# A minibinder against a Lentihominibacter phospholipase C family protein

The surface this binder covers is mostly helical, with exposed leucines, tyrosines and a valine, a short loop, and several charged side chains. It belongs to a zinc-dependent phospholipase C family protein from Lentihominibacter, and the sequence here may be just one domain. Every structure and binding effect described comes from computation, and none is measured.

Target: MKNIDHRMLGRTLMEIHRKQVPYLCRKAFVLGSIEPDKNPLTYLHGQIRGKFLCGHNYENVMPSIRKLYEKLKQGGYSEVKRYYLMGKLTHYIADIFTFPHNAAFRGNIKAHGLYERKLHGYMKENLQSFERVDEEINIKDPDDLEELHKEYIQQAGTCEKDYRYIIQAVGFVEAVKDLGSGGNFKRREILNYEKMFSIICRIRDNEKRTEDSIRKRIHTV

Starting binder, 84 residues: MSLAELLIRIQLYADDGDPDEARRRTGRLARRGRISEEDARELLRIIDEIEEASRAGDDERRYRLYDKLLRAINRIAEEHRRRQ

Co-folded model of the target and the binder:
Amino acid sequence: MKNIDHRMLGRTLMEIHRKQVPYLCRKAFVLGSIEPDKNPLTYLHGQIRGKFLCGHNYENVMPSIRKLYEKLKQGGYSEVKRYYLMGKLTHYIADIFTFPHNAAFRGNIKAHGLYERKLHGYMKENLQSFERVDEEINIKDPDDLEELHKEYIQQAGTCEKDYRYIIQAVGFVEAVKDLGSGGNFKRREILNYEKMFSIICRIRDNEKRTEDSIRKRIHTV
Amino acid sequence: MSLAELLIRIQLYADDGDPDEARRRTGRLARRGRISEEDARELLRIIDEIEEASRAGDDERRYRLYDKLLRAINRIAEEHRRRQ
């Protein structure tokens, strides 16, 4: 996925949580969501371990997702660091559900670039409206994410499928939100992440967020 | 790079156990007029305390100091945002 789309996705996710997540934590999330493409060390690491054509393919990215999950589970980080790591996780999740980042994609570099331009147009139009449905799966760990990816690969080939699976899969980031939140217990007040998934799922119903239907029980932090 | 992003970097270096880099970046912001000398001294004191808590293995204190650093950089970032 293009880095501008990673930023747009990250900003969309943080806007949903604007009342519950401090300003610098939201900025850290968005920063983390774009850093893997900007960090020369991450790029070189992908070239060394992965296929030469794309540093962020499924085979290279899935170990990074597992490592980030274990870091978030272990904890011991500031809230800024936690949100930064969750942003990086979101970046990698979005990439494994981007068809050209998968072995099933047989196109060259030009075909990859053209696909991601088309995906950018799709993301830009659809992130403004609610596209997720209530069939959102409870994705709790990296194994659940890999199961979703197996389903995706059987259906992959269009930007519409990429978008649907990206929106489902970012539910994993919401599931890890409270993992390893040690030291600062004030920030452990639960956003009801199941209700947040409902908000995301209602995006497909063309309903902009509505305070009346979902957020009654959530208090500003 | 925005001031918010630069302040986030200071927190990240403090988390990663690199207080020297966190202090260098804090000093740079002050020298460039991006933050006041008073704010820089506050951040430097907190970074020093984080390093001390880390050396002592005092995880509870280190975690409270992470939150103290966050509150300080967030205040600085919010004040700057109001001027923009």

The binder makes contact through helices 1 and 4. Each mutant is built on the running best and compared with it. Mutations always refer to the binder.

## Helix 1 and the target's hydrophobic patch

The predicted verdict on I8F is much weaker binding. The binder's I8 nestles among the target's L24, K27, A28 and V80, whereas the phenylalanine mutant has no reliable pose. A rigid aromatic ring may be too bulky for this space.

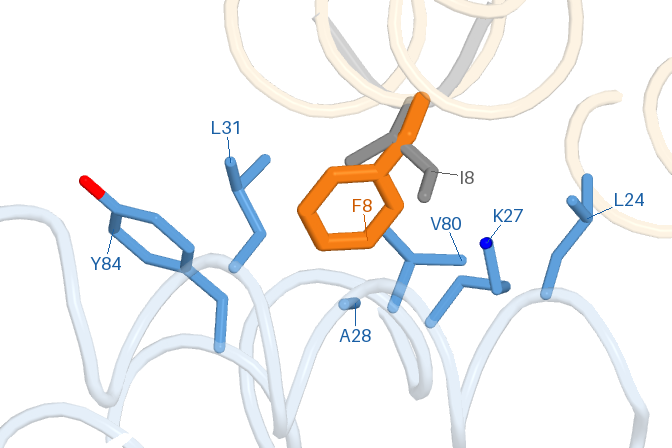
I8F on the earlier design's pose near the target's L24, A28 and V80, with the old side chain gray, the new one orange and target residues blue. Here and below, any dashes link polar atoms that lie close in one sampled model; a bond that most other predictions lack is treated as absent in the text.

Under I8S, the interface is expected to become far weaker. Again, no trustworthy pose emerges. Small, polar serine probably cannot replace isoleucine's nonpolar packing, so avoiding bulk is not enough.

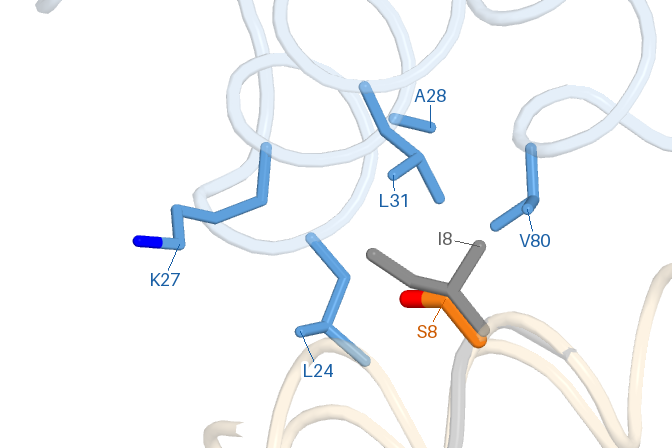
I8S on the earlier design's pose, beside the target's L24, K27, A28 and V80.

L6E makes the binder a much stronger partner in the prediction. Neither leucine nor glutamate here touches the target steadily, but the binder's E5 now packs on the target's L31, and its L70 on the target's C25. The effect looks indirect, perhaps through how helix 1 settles. L6E becomes the running best and stays in the mutants that follow.

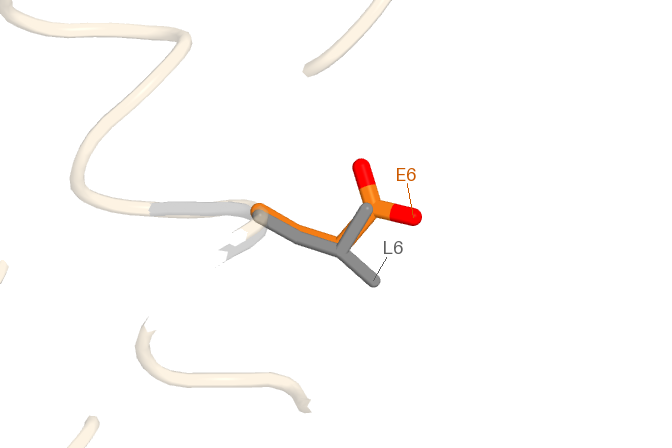
L6E with the old binder laid onto the new pose, and no target residue close enough to draw.

With R9E, modelled binding is far worse. The binder's R9 forms a salt bridge with the target's E35, and the glutamate mutant cannot be placed with confidence. Reversing the charge presumably turns attraction into repulsion.

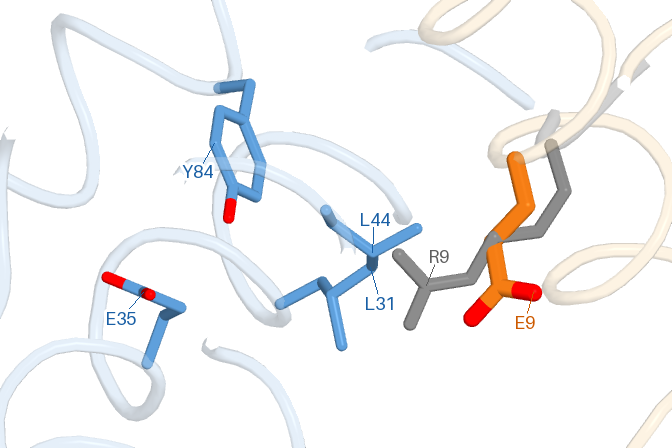
R9E with the target's L31, E35, L44 and Y84.

Carrying I8V, the binder is predicted to bind much less readily. Valine keeps the target's L24 and A28 but loses K27 and V80. Neighbouring contacts rearrange, and both of those gained with L6E disappear. Being one carbon shorter seems enough to underfill the site.

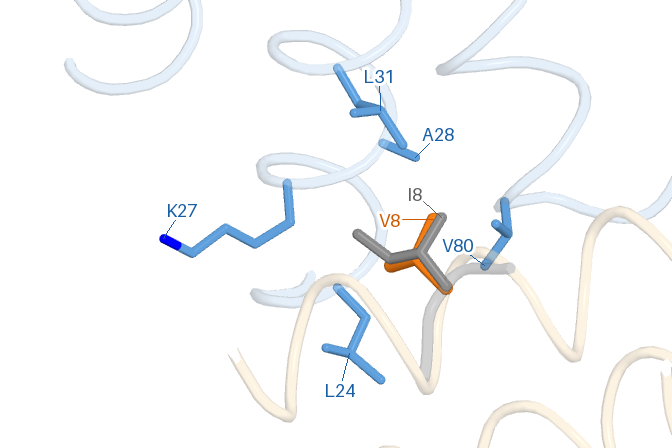
I8V among the target's L24, K27, A28, L31 and V80.

## Around the target's tyrosines

For Y66F, the computed verdict is weaker binding. Both rings, on binder helix 4, lie against the target's Y77 and S78. The hydroxyl appears to contribute something, but the unchanged contacts do not reveal what.

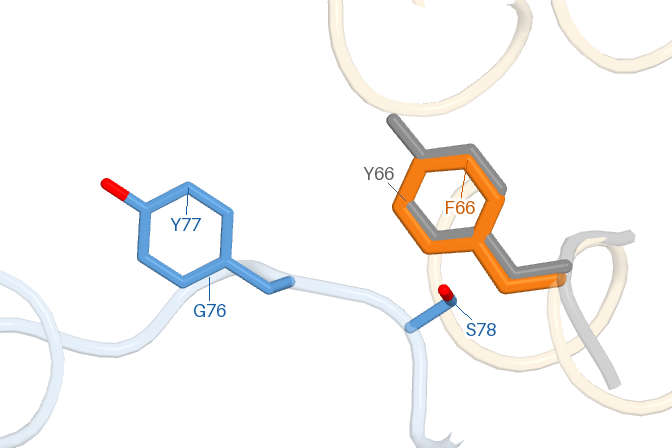
Y66F beside the target's G76, Y77 and S78.

L12Y is expected to weaken the interface greatly. On helix 1, L12 rests against the target's K81 and Y84, while tyrosine leaves the complex without a dependable pose. The spot probably suits a compact aliphatic side chain better than a long ring.

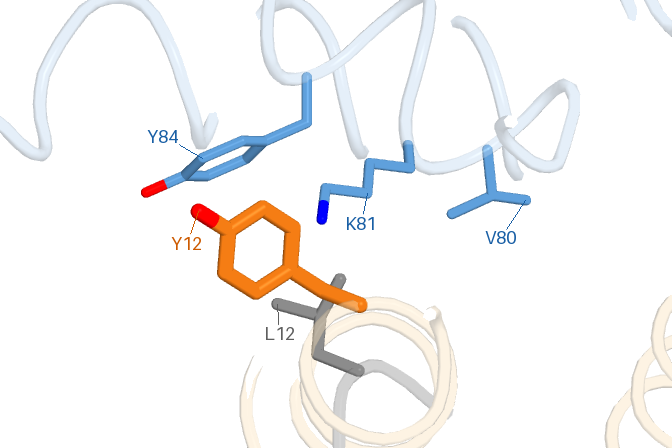
L12Y with the target's V80, K81 and Y84.

E78A renders the binder far less effective at binding in the model. Glutamate packs on the target's Y23, and alanine has no steady contact. Further along helix 4, L70 loses the target's C25 and V80, and N74 loses a hydrogen bond to the backbone of the target's L24. A charged residue can also pack through its carbon stem, which may steady this helix.

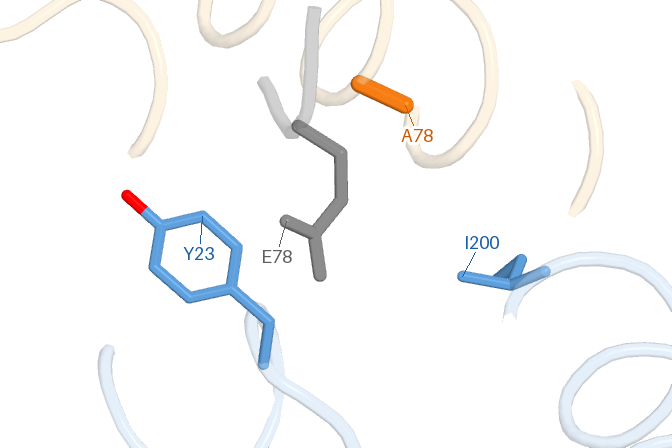
E78A with the target's Y23 and I200.

## Helix 1, from the target's E35 to its S78 loop

Under R9K, predicted binding is much worse. Lysine preserves the salt bridge to the target's E35, yet the pose shifts. The binder's E5 leaves the target's L31, and its D15 loses packing and a backbone hydrogen bond with the target's S78. Arginine's reach and broad guanidinium group may matter along with its charge.

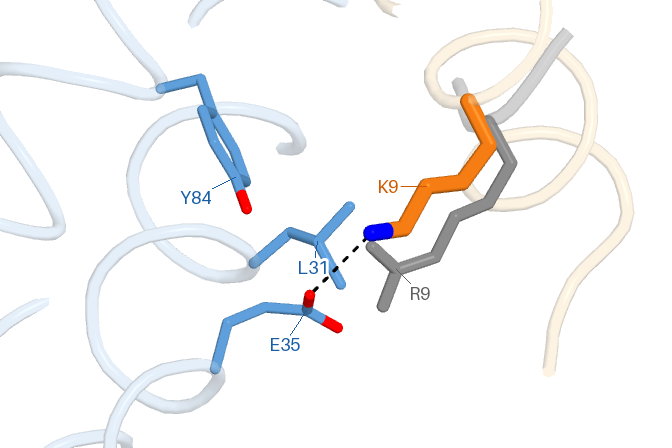
R9K with the target's L31, E35 and Y84.

With E5K, the binder is expected to engage the target less readily. Either side chain packs on the target's L31, but lysine brings a positive charge close to the target's K38. Repulsion is the likely cost.

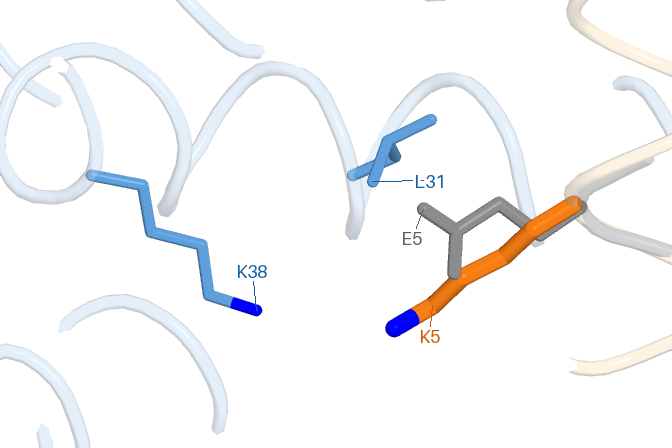
E5K near the target's L31 and K38.

The prediction for A4V is a large loss of binding. Alanine only grazes the target's Y23, L24 and K27. Valine does pack on K27, but the binder moves, pulling its I8 off the target's L24 and V80 and its Q11 off S78. The extra bulk seems to act as a wedge, trading central contacts for a peripheral one.

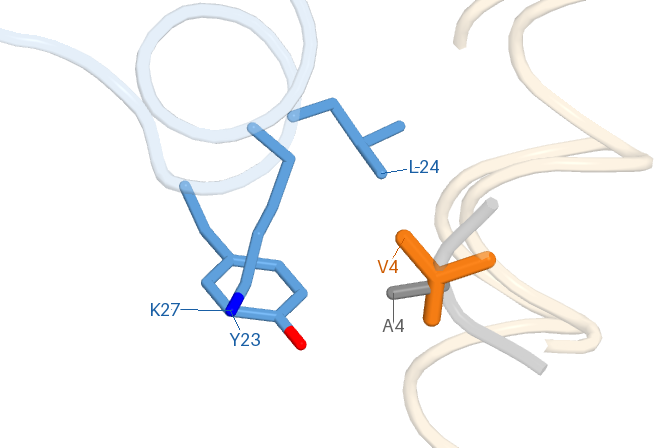
A4V beside the target's Y23, L24 and K27.

Under I8E, the modelled interface becomes far weaker. Isoleucine's packing gives way to an uncertain pose. Although the target's K27 is nearby, burying a carboxylate in this largely nonpolar site is probably too costly.

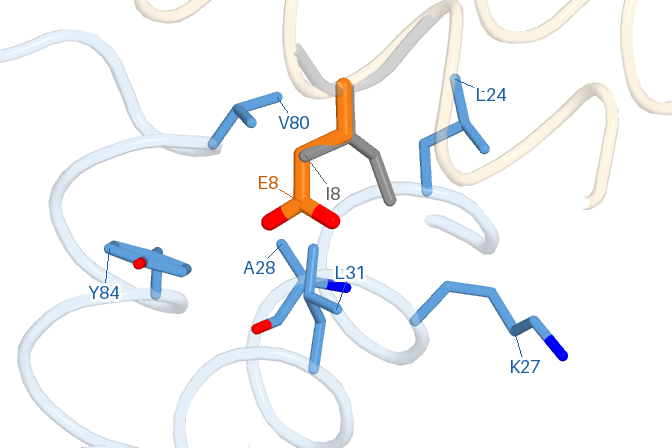
I8E on the earlier design's pose, among the target's L24, K27, A28 and V80.

R9I leaves the binder with much lower predicted affinity. The bridge to the target's E35 is gone, and in a shifted pose isoleucine meets the target's L41 while the binder's Y13 meets Y43. The binder's Q11 and D15 both lose packing on the target's S78. Taken with the glutamate and lysine mutants, this suggests that arginine holds helix 1 in register.

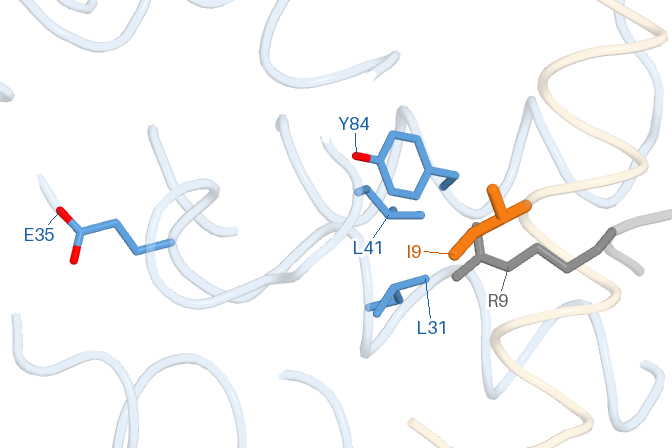
R9I with the target's L31, E35, L41 and Y84.

With Q11L, computed binding is far worse. Glutamine lies against the target's S78 and V80, but leucine keeps only V80. The binder shifts, gaining contacts with the target's K27 and L31, while its D15 loses both hydrogen bonds to S78. A polar side chain seems better suited beside this loop.

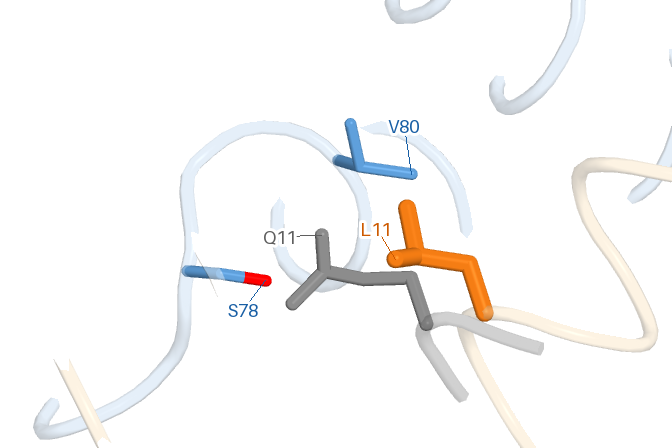
Q11L next to the target's S78 and V80.

## The two helices over the target's L24

Bearing I8T, the binder is predicted to bind far less readily. No credible pose remains to replace isoleucine's contacts. Threonine shares its branching but is shorter and polar, supporting the inference that this site needs both the right size and nonpolar character.

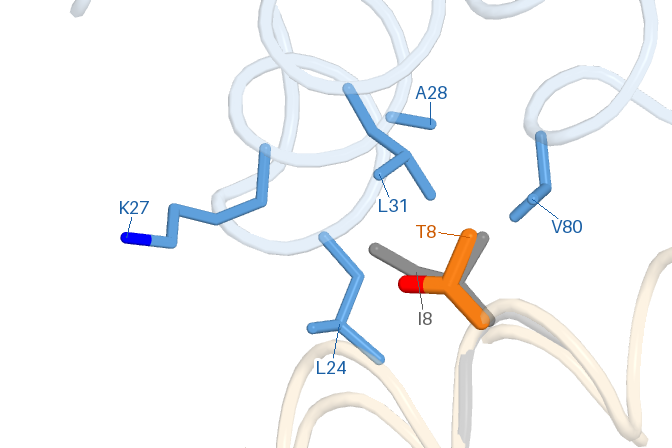
I8T on the earlier design's pose, near the target's L24, K27, A28 and V80.

For I73L, the modelled verdict is improved binding. Both side chains pack on the target's L24. With leucine, the binder's L7 also reaches L24, its A4 meets K27 and its I8 adds L31, though its A77 loses L24. Moving the branch point on helix 4 may let helix 1 seat more closely. I73L joins L6E in the running best.

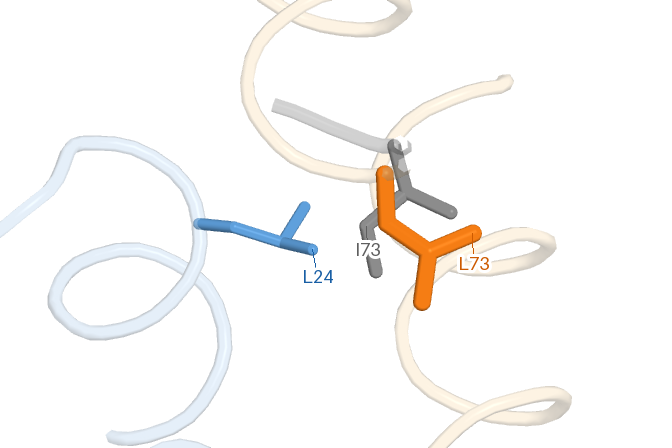
I73L against the target's L24.

## What this target wants

The best design overall is L6E/I73L, with a confidently modelled interface and far better predicted binding than the start.

Final binder: MSLAEELIRIQLYADDGDPDEARRRTGRLARRGRISEEDARELLRIIDEIEEASRAGDDERRYRLYDKLLRALNRIAEEHRRRQ

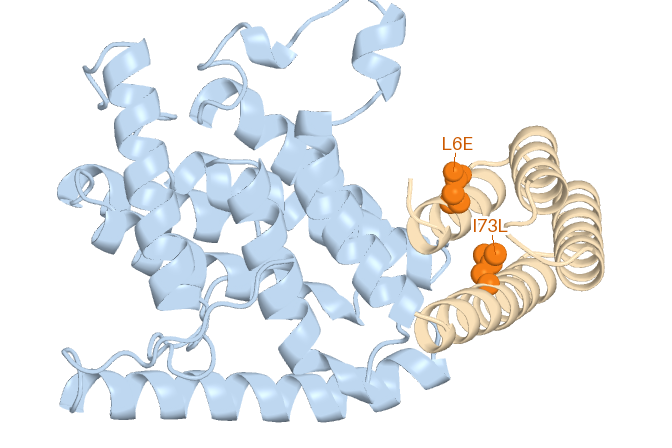
The whole final complex, with the target pale blue, the binder pale orange and the side chains that differ from the start as orange spheres.

The predictions favor a closely fitted aliphatic core. That means isoleucine at binder position 8 among the target's L24, K27, A28, L31 and V80, leucine at 12 against K81 and Y84, and leucine at 73 on L24.

Around that core they favor arginine at binder position 9 for the target's E35, glutamine at 11 and tyrosine at 66 along the S78 loop, and glutamate at 78 against Y23. Position 4 does better small, and positions 5 and 6 do better as glutamate. The binder's D15 hydrogen-bonds to the target's S78 and its D16 pairs with K81, though neither is tested by mutation.

The predictions argue against aromatic rings at binder positions 8 and 12, shorter or polar side chains at 8, and positive charge near the target's K38. They also discourage added hydrophobic contacts that shift helix 1 and loosen its hold on the target's S78.